# Shaping an antibody against an archaeal DUF424 protein

The target is a DUF424 domain-containing protein from Archaea, possibly a single domain of it. The binding site centres on two helices, bordered by strands and loops.

Target sequence: MITMKVTNINGEILLAAADSELVGREFRSGRLHINVKPEFYGEMKVSDETFLSTMNICTIANLVGRHVIDLAIKANFIDPENVINIGDVPHAQMARMPE

Starting antibody Fv: VH: EVQLQESGTELVKPGASVKISCKASGYNVFSRATHWVKQRPEQGLEWIGYIYPSVDLLKYNEKFKVKATLTADQSSSTAYMQLNSLTSEDSAVYFCKRPHNRAPGREYWGQGTTLTVSS VL: DIELTQSPSSLSASLGGKVTITCKASQDIGNFVGWYQHKPGKGPRLLIHYNQGLLPGIPSRFRGSGSGRDYSFSISNLEGGDIATYYCLQTFDGETFGGGTKLEIK

Here is the predicted structure of the unmutated complex.
């Protein structure tokens, strides 16, 4: 399952999405660290389709987890080369330029 | 430009099947979800389901799960909806649509396919 | 399946006036609501996505609001071209259209 939060700030849509099992956990590998805070990634569990539909409309996406990252790669939202691994946990961001 | 072109008007007999097509131009149908919508004048709009081939997703409204079968063909960039065991309740206009995308910032609909099931 | 209850089913209003249409979902749908305009002989036209996002070319006199299960859509400064049937649509899990609201302008 995917957990995500959508924030709309002055027409800019920020999507924060994580594999649901990662929410509330911290991961560290060397100097890299990520805290998958429920305050940022939310509590709303969504389907893969709802996640992908939101990726179509967001300005910025912050993604954590193998499932959300693999979906985003398959749908051509992110380049695999831009994925940062924190141990076994992948993380990536996507941004669109303003029109 | 992005366009969705549906097959033409269909007149069919009860009990038959029909396959409605939706050809995507300006992109390949595999790269986005294609949704199907039924319109009847007194019953309004009903969502049938979607197919999203590149990520292997397929979902039906439970009401249509037996009635409809959604498929897509990559080489022709065409989505299809087959409707089985037709009855007068299936007489309607059927639209395909591509969900809203921030760039170019619009939702695309086919022109609609009018299906008439005559006894 | 998520249900949407759209109210009212019909409206009559004056040119230059304002109308409001409501849409109540059977569960929290997280602002995943769209609003459509449908005129006879034409396909449906998406006006607002994600509750408050106007599509390009849609005037700001069209407005969406609400949260959770309760959503509203308004049209200000009504024009004759606004005569249509309006639908809400949830996109949180699959899709569900509301029952529609026929708008007449007298």
């Amino acid at each position: 399952m995917i957990t995500m939060k959508v924030t709309n700030i002055n027409g800019e849509i920020l999507l924060a999405a994580a594999d649901s099992e990662l929410v509330g956990r911290e991961f560290r590998s060397g100097r890299l660290h990520i805290n998958v805070k429920p305050e940022f990634y939310g509590e709303m569990k969504v389907s893969d389709e709802t996640f992908l539909s939101t990726m179509n409309i967001c300005t910025i996406a912050n993604l954590v987890g193998r499932h959300v990252i693999d979906l985003a790669i398959k749908a051509n939202f992110i380049d695999p080369e831009n994925v940062i691994n924190i141990g076994d946990v992948p993380h990536a961001q996507m941004a669109r330029m303003p029109e | 430009e992005v366009q969705l072109q549906e097959s033409g008007t269909e007149l069919v007999k009860p009990g038959a099947s029909v396959k409605i097509s939706c050809k995507a131009s300006g992109y390949n149908v595999f790269s986005r979800a294609t949704h199907w919508v039924k319109q009847r004048p007194e019953q309004g709009l009903e969502w049938i389901g979607y197919i999203y081939p590149s990520v292997d997703l397929l979902k039906y409204n439970e009401k249509f799960k037996v009635k409809a079968t959604l498929t897509a063909d990559q080489s022709s960039s065409t989505a299809y909806m087959q409707l089985n065991s037709l009855t007068s309740e299936d007489s309607a206009v059927y639209f395909c649509k591509r969900p809203h995308n921030r760039a170019p910032g619009r939702e695309y609909w086919g022109q609609g396919t009018t299906l008439t099931v005559s006894s | 399946d998520i249900e949407l209850t759209q109210s009212p089913s019909s409206l009559s209003a004056s040119l230059g006036g304002k109308v409001t249409i409501t849409c109540k979902a059977s569960q929290d749908i997280g602002n995943f609501v769209g609003w459509y305009q449908h005129k006879p002989g034409k396909g449906p036209r998406l006006l607002i996505h994600y509750n408050q996002g106007l599509l390009p070319g849609i005037p700001s006199r069209f407005r969406g609001s609400g949260s959770g299960r309760d959503y509203s859509f308004s049209i200000s400064n009504l024009e004759g071209g606004d005569i249509a049937t309006y639908y809400c649509l949830q996109t949180f899990d699959g899709e569900t259209f509301g029952g529609g609201t026929k708008l007449e302008i007298k």

Binder residues are labelled HC (heavy chain) or LC (light chain), and unlabelled residues belong to the target. Numbering runs sequentially along each chain. All structures and changes in binding described here are computed, not measured in a laboratory.

At the start, the binder's CDR-H2 loop lies against Asp48, Glu49, Leu52, Lys74 and Ala75, while CDR-H3 and the LC meet around Ile57. Each variant is built on and compared with the reference, the best design so far.

## CDR-H2 and the light chain

Variant 1. HC Leu57 rests on Asp48 and Glu49, while LC Asp93 grazes Thr50. What do HC Leu57Met and LC Asp93Glu do?

Result: The predicted effect is positive, and this becomes the reference. The binder shifts, placing HC Met57 against Glu49 and Leu52, and HC Tyr52 against Ala75. LC Glu93 hydrogen-bonds to Ser47, despite the like charge of nearby Glu49. Longer reach may help at either position.

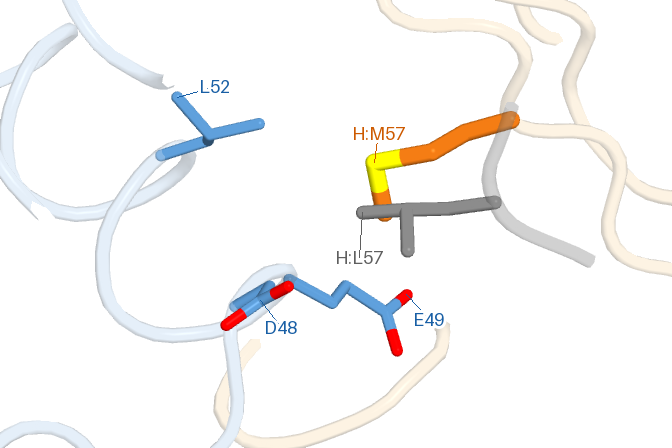
HC Leu57Met near Asp48, Glu49 and Leu52, with the old side chain gray, the new one orange and target residues blue. Throughout, dashed lines are the polar contacts of just the one model drawn; a bond that most other predictions lack is treated as absent in the text.

Variant 2. HC Tyr52 covers Leu52 and Ala75 and hydrogen-bonds to the Ala75 backbone. HC Gly105 bonds backbone to backbone with Asn56. How do HC Tyr52Asn and HC Gly105Leu fare?

Result: The variant comes out behind in the prediction. Neither new residue keeps a stable contact. Asparagine is probably too small for the nonpolar patch, and leucine may restrict a backbone shape that glycine allows.

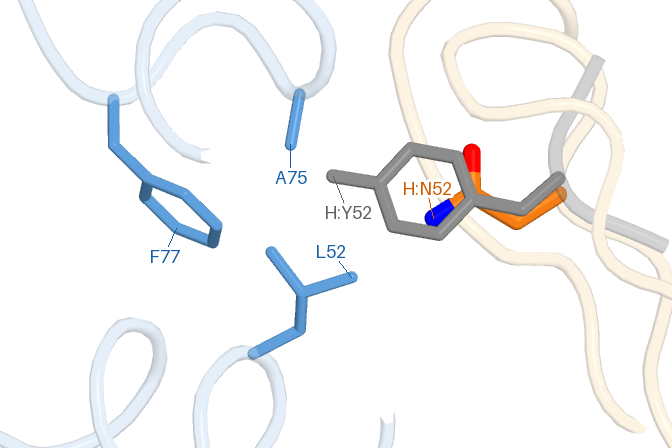
HC Tyr52Asn beside Leu52, Ala75 and Phe77.

Variant 3. With HC Tyr52 on that same patch and LC Glu93 bonded to Ser47, what follows from HC Tyr52Glu and LC Glu93Val?

Result: This is a far poorer predicted binder. HC Glu52 only brushes Leu52 and Ala75, and LC Val93 loses the Ser47 bond. A carboxylate likely suits the nonpolar patch badly, while valine's side chain cannot hydrogen-bond.

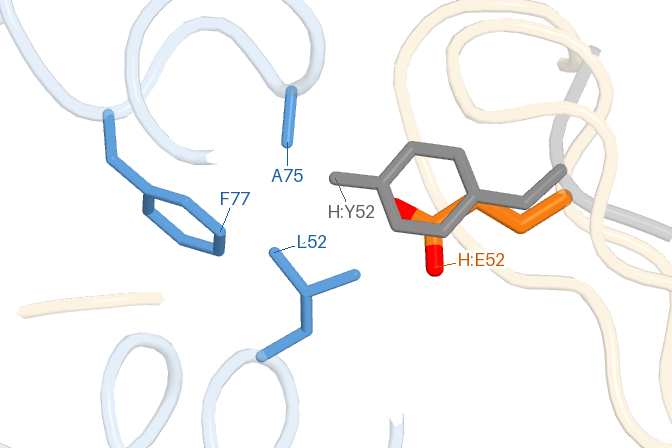
HC Tyr52Glu beside Leu52, Ala75 and Phe77.

Variant 4. The HC Ser31 backbone bonds to Asn76, and LC Tyr50 lies on Val6 and Ile57. What is the effect of HC Ser31His with LC Tyr50Asn?

Result: The predicted effect is strongly negative. The binder moves, HC His31 scarcely reaches Asn76, and LC Asn50 disengages. Removing the ring from a hydrophobic surface is a plausible cause, though its share is not isolated.

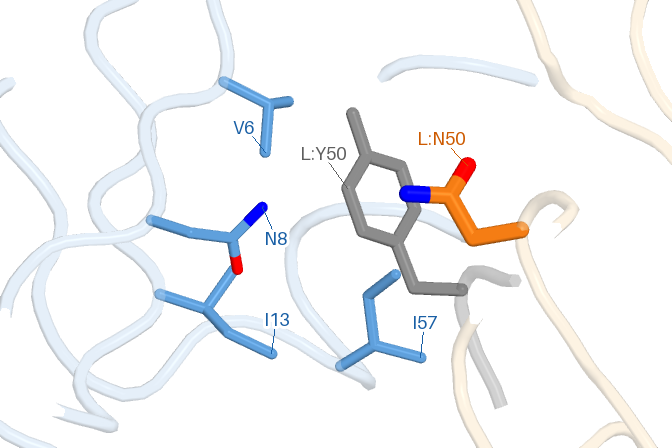
LC Tyr50Asn with Val6, Asn8, Ile13 and Ile57.

## CDR-H3 and its neighbours

Variant 5. HC His100 has a backbone hydrogen bond to Arg96, HC Pro104 touches Ile57 and Thr59, and LC Gln52 has no lasting contact. What happens with HC His100Tyr, HC Pro104Thr and LC Gln52Glu?

Result: The variant comes out ahead in the prediction, and all three substitutions carry forward. HC Tyr100 settles on Ile57 and HC Thr104 on Glu99, while LC Glu52 stays unengaged. HC Arg32 gains bonds to the backbone of Pro98 and Glu99, the target's tail, and HC Asn101 bonds to Asn56. Removing proline may let the loop rearrange as tyrosine takes over at Ile57.

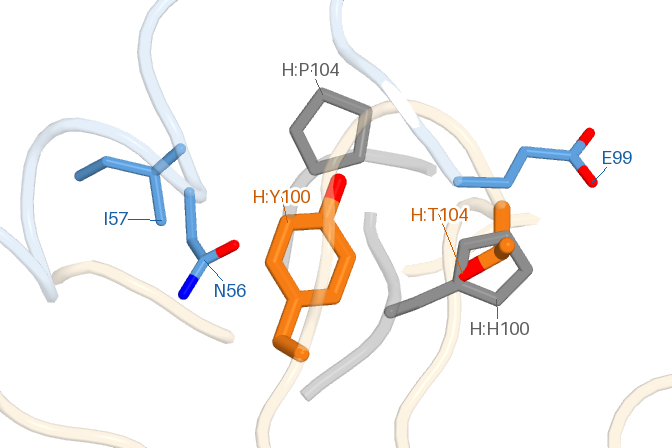
HC Pro104Thr and HC His100Tyr near Asn56, Ile57 and Glu99, with the old binder overlaid on the new pose.

Variant 6. HC Tyr50 and HC Met57 both lean on Glu49. HC Arg102 touches Ile57 and bonds to Thr59 and the backbones of Gly11 and Asn56. How do HC Tyr50Ser, HC Met57Glu and HC Arg102Pro compare?

Result: They give a much poorer predicted binder. HC Ser50 loses contact, and HC Glu57 skims the acidic Asp48 and Glu49. HC Pro102 touches Ile57 and Thr59 without hydrogen bonds. Charge repulsion and proline's missing backbone NH could both contribute.

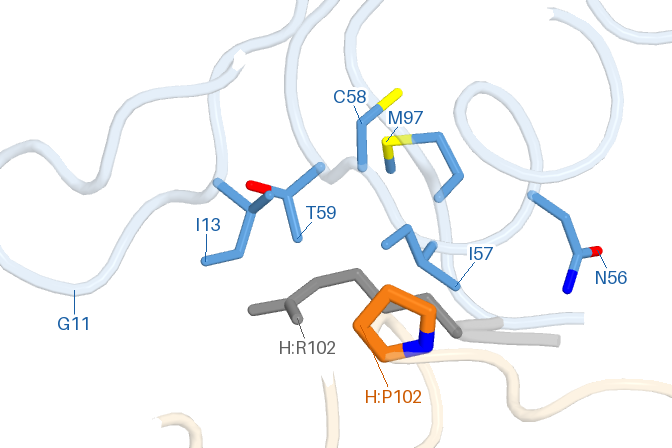
HC Arg102Pro among Gly11, Asn56, Ile57 and Thr59.

Variant 7. HC Arg32 bonds to the tail backbone, and HC Ala103 sits against Met97 and Glu99. What comes of HC Arg32His and HC Ala103Arg?

Result: The predicted effect is negative. HC His32 has no consistent partner, and HC Arg103 merely grazes Arg96. Histidine may lack the reach, while a bulky positive residue seems ill suited beside Arg96.

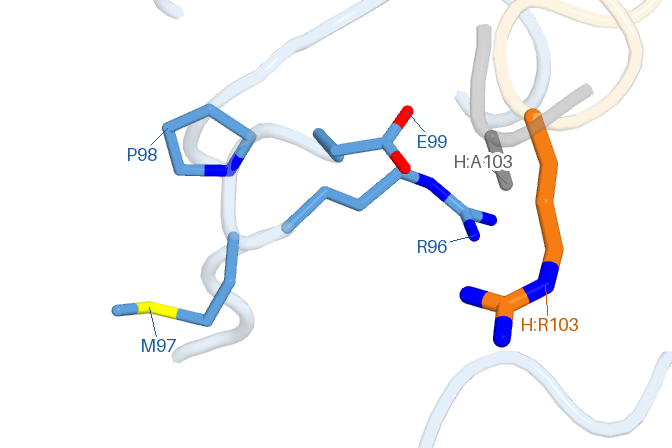
HC Ala103Arg with Arg96, Met97, Pro98 and Glu99.

Variant 8. HC Thr104 touches Glu99, on the same tail that HC Arg32 holds. What about HC Arg32Ala with HC Thr104Ser?

Result: This pair falls behind in the prediction. Neither smaller residue stays in contact, and HC Ala103 leaves Met97. The shortened side chains probably cannot span the gap to the target.

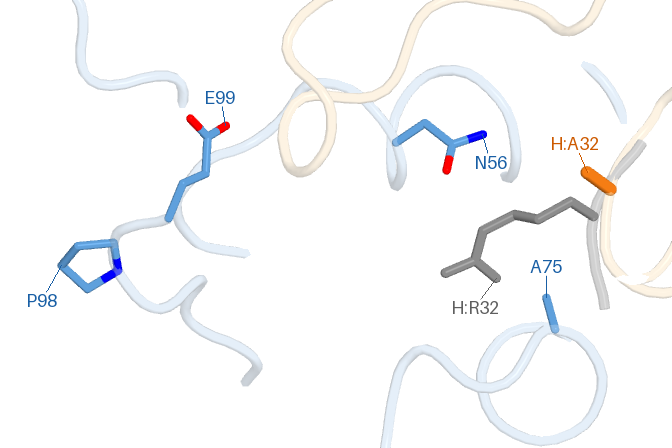
HC Arg32Ala with Asn56, Ala75, Pro98 and Glu99.

Variant 9. HC Tyr100 and HC Arg102 share Ile57, and the arginine also bonds to Gly11, Asn56 and Thr59. How do HC Tyr100Phe and HC Arg102Trp perform?

Result: The variant is a poorer predicted binder. HC Phe100 keeps Ile57, and HC Trp102 spreads across Asn56 to Thr59, Arg96 and Met97, bonding to the Asn56 and Cys58 backbones. However, the Gly11 and Thr59 bonds disappear, as do HC Arg32's bonds to the tail. Broader packing apparently does not repay these losses.

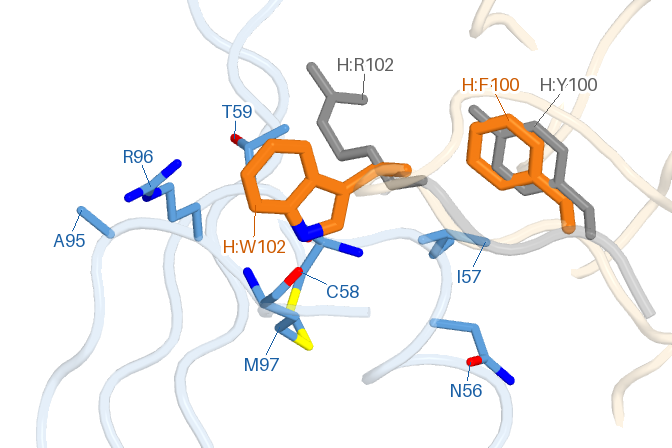
HC Arg102Trp and HC Tyr100Phe near Asn56, Ile57, Cys58, Thr59 and Arg96.

Variant 10. Given HC Arg32 on the tail and HC Arg102 bridging Gly11 and Thr59, what do HC Arg32Tyr and HC Arg102Asn do?

Result: Their predicted effect is negative. HC Tyr32 finds no stable contact. HC Asn102 bonds along the backbone from Asn56 to Cys58 but misses Gly11 and Thr59. Arginine's length and flexibility may matter at either site.

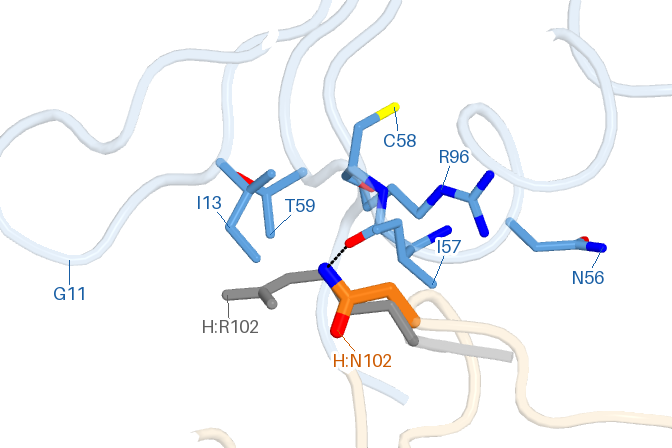
HC Arg102Asn among Gly11, Asn56, Ile57, Cys58 and Arg96.

Variant 11. HC Tyr100 rests on Ile57, and LC Phe32 on Thr50 and Thr54. Where do HC Tyr100Arg and LC Phe32Pro leave the design?

Result: It ends up behind the reference in the prediction. HC Arg100 only skims Asn56 and Ile57, and LC Pro32 loses touch with the target. Both surfaces seem to prefer a broad aromatic face.

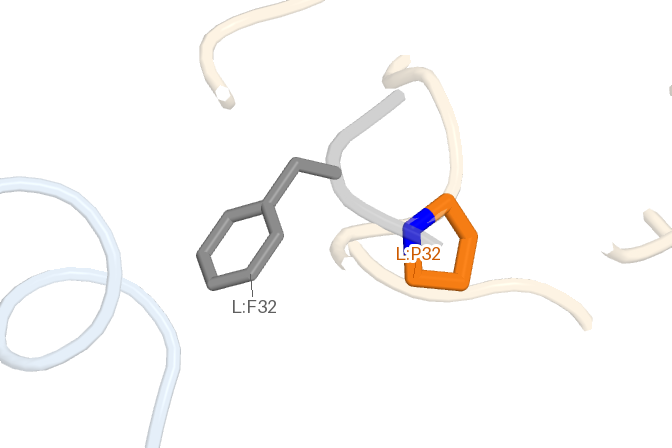
LC Phe32Pro, with the old binder overlaid on the new pose and no target residue near enough to draw.

## Around Lys74, Asn76 and Arg96

Variant 12. HC Ser54 bonds to the Lys74 backbone, and HC Arg98 lightly touches Glu99. What results from HC Ser54Leu and HC Arg98Asn?

Result: The outcome is a poorer predicted binder. HC Leu54 lies on Lys74 and Ala75, and HC Asp56 gains a salt bridge to Lys74, but HC Asn98 is unengaged. HC Arg32 and HC Arg102 both lose hydrogen bonds. The cost may lie in the missing serine hydroxyl or in altered support for CDR-H3.

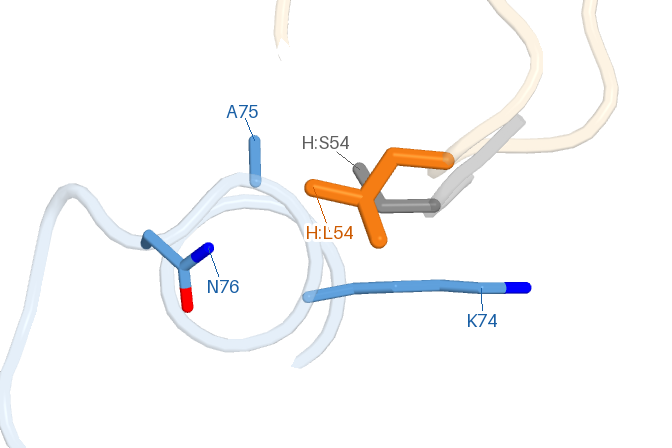
HC Ser54Leu beside Lys74, Ala75 and Asn76.

Variant 13. HC Ser31 now just brushes Ala75 and Asn76, while HC Asn101 bonds to Asn56. How do HC Ser31Phe and HC Asn101Asp fare?

Result: This is a better predicted binder and becomes the reference. HC Phe31 rests on Asn76, and HC Asp101 forms a salt bridge with Arg96. HC Arg32 trades its tail bonds for contact with Phe77, so those bonds appear dispensable. The aspartate may also ease repulsion between HC Arg32 and nearby Arg96, though neither substitution can be credited alone.

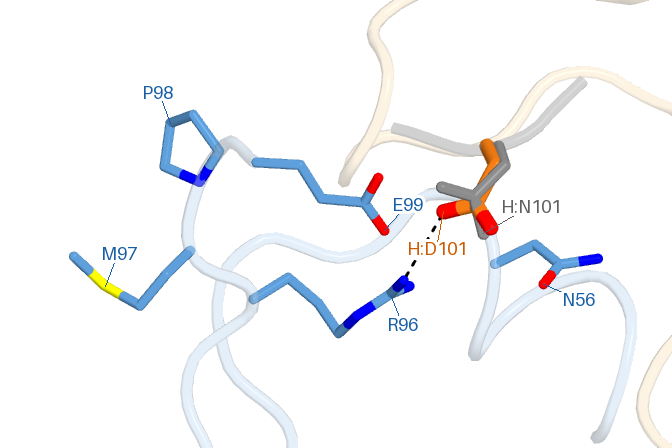
HC Asn101Asp with Asn56 and the stretch from Arg96 to Glu99.

Variant 14. HC Val55 nestles against Leu52, Leu71 and Lys74, and HC Asp101 pairs with Arg96. What do HC Val55Tyr and HC Asp101Tyr bring?

Result: The variant comes out far behind in the prediction. HC Tyr55 adds bonds to the Leu71 and Ala75 backbones, but HC Tyr101 lies on Asn56 with no salt bridge. HC Phe31 leaves Asn76, and HC Arg32 leaves Ala75 and Phe77. Lost charge pairing or added bulk could be responsible.

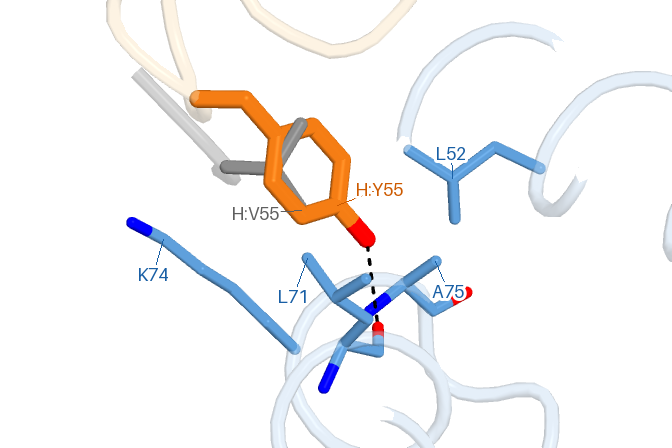
HC Val55Tyr against Leu52, Leu71, Lys74 and Ala75.

Variant 15. HC Arg32 touches Phe77 and bonds to the Ala75 backbone, while HC Ser54 bonds to that of Lys74. What happens with HC Arg32Ile and HC Ser54Trp?

Result: The predicted effect is strongly negative. The binder cannot be placed reliably, so there are no contacts to explain the drop.

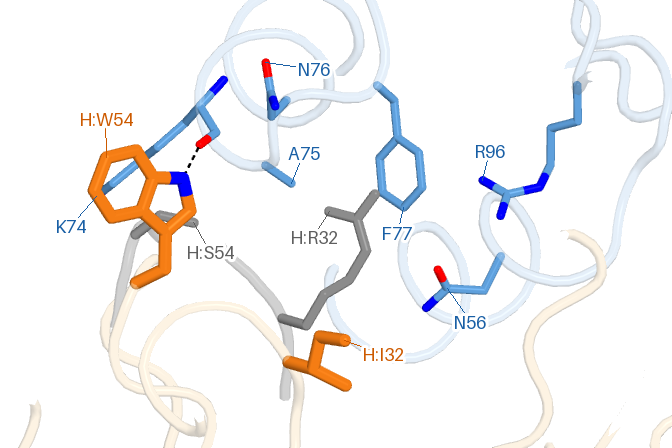
HC Ser54Trp and HC Arg32Ile with Lys74, Ala75, Phe77 and Arg96.

Variant 16. HC Arg32 contacts Ala75 and Phe77 near the positive Arg96, and HC Val55 touches Leu52, Leu71 and Lys74. How does HC Arg32Glu with HC Val55Tyr compare?

Result: It is a far poorer predicted binder. HC Glu32 disengages instead of pairing with Arg96. HC Tyr55 again bonds to the Leu71 and Ala75 backbones, and HC Phe31 again leaves Asn76. The repetition suggests that tyrosine displaces its neighbours, although losing the arginine may also count.

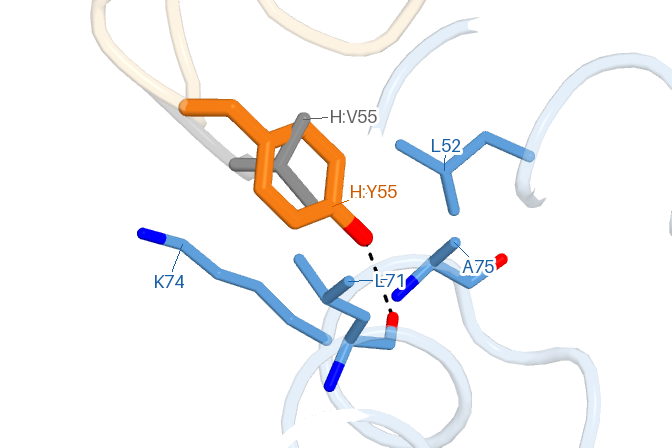
HC Val55Tyr near Leu52, Leu71, Lys74 and Ala75.

## The Ile57 patch

Variant 17. With HC Tyr100 on Ile57 and HC Asp101 paired with Arg96, what follows from HC Tyr100Leu and HC Asp101Glu?

Result: The prediction puts this variant far behind. HC Leu100 still meets Ile57, but HC Glu101 lies on Asn56 without the salt bridge, and LC Tyr50 leaves Ile13 and Ile57. The bridge may depend on side-chain length as well as charge, or on support from the neighbouring ring.

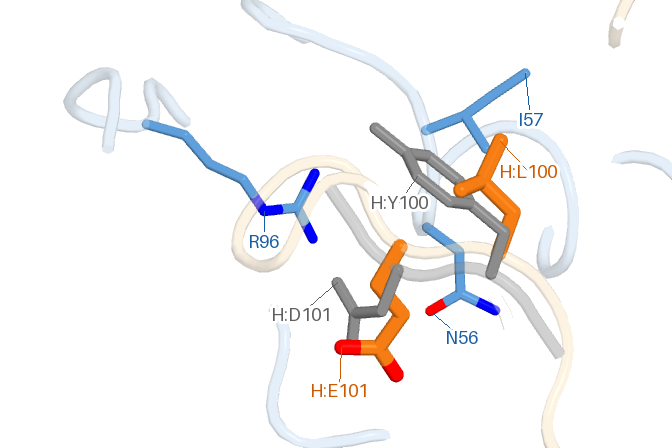
HC Tyr100Leu and HC Asp101Glu with Asn56, Ile57 and Arg96.

Variant 18. LC Tyr50 spans Val6, Ile13 and Ile57, and LC Glu93 bonds to Ser47 near Glu49. What is the effect of LC Tyr50Leu and LC Glu93Thr?

Result: The predicted effect is negative. LC Leu50 retains only Ile57, and LC Thr93 grazes Glu49 without bonding to Ser47. The shorter reach probably outweighs any relief of charge repulsion.

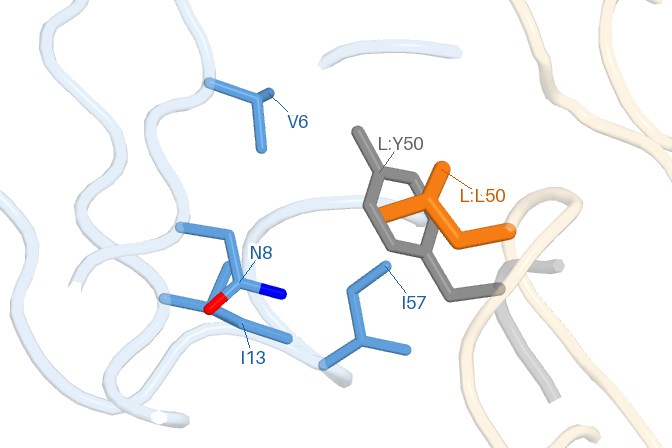
LC Tyr50Leu with Val6, Asn8, Ile13 and Ile57.

## The whole interface

Variant 13 is the best design overall, a far better predicted binder than the start, with a confidently modelled interface. It carries HC Ser31Phe, HC Leu57Met, HC His100Tyr, HC Asn101Asp, HC Pro104Thr, LC Gln52Glu and LC Asp93Glu.

Final sequence: VH: EVQLQESGTELVKPGASVKISCKASGYNVFFRATHWVKQRPEQGLEWIGYIYPSVDMLKYNEKFKVKATLTADQSSSTAYMQLNSLTSEDSAVYFCKRPYDRATGREYWGQGTTLTVSS VL: DIELTQSPSSLSASLGGKVTITCKASQDIGNFVGWYQHKPGKGPRLLIHYNEGLLPGIPSRFRGSGSGRDYSFSISNLEGGDIATYYCLQTFEGETFGGGTKLEIK

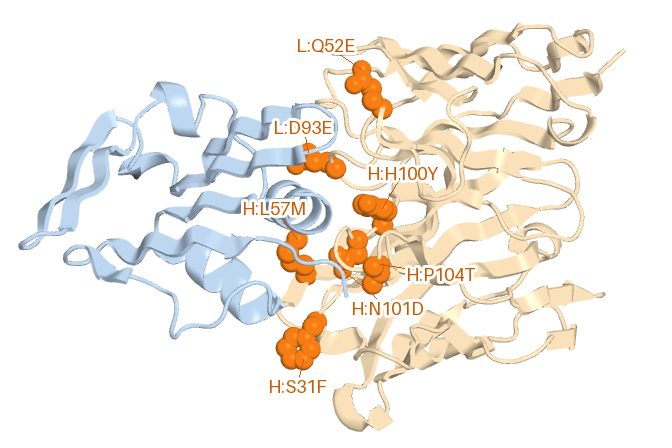
The final complex, with the target pale blue, the binder pale orange and side chains that differ from the start as orange spheres.

Because substitutions always come in groups, preferences at single positions are inferences. The predictions favor aromatic rings on the target's nonpolar surfaces: HC Tyr52 on Leu52 and Ala75, HC Tyr100 on Ile57, and LC Tyr50 across Val6, Ile13 and Ile57. LC Phe32 covers Thr50 and Thr54, HC Phe31 meets Asn76, and the uncharged HC Tyr50 and HC Met57 lie along Glu49.

For polar contacts, they favor a short acid at HC 101 facing Arg96, a longer acid at LC 93 reaching Ser47, and arginines at HC 32 and HC 102 bonding to exposed backbone. Compact residues suit HC 54, HC 55 and HC 103.

The predictions argue against bulk at those compact positions, replacing the arginines or removing the rings, an acid at HC 57, and proline at HC 102 or LC 32. They also disfavor enlarging one residue's contacts at its neighbours' expense.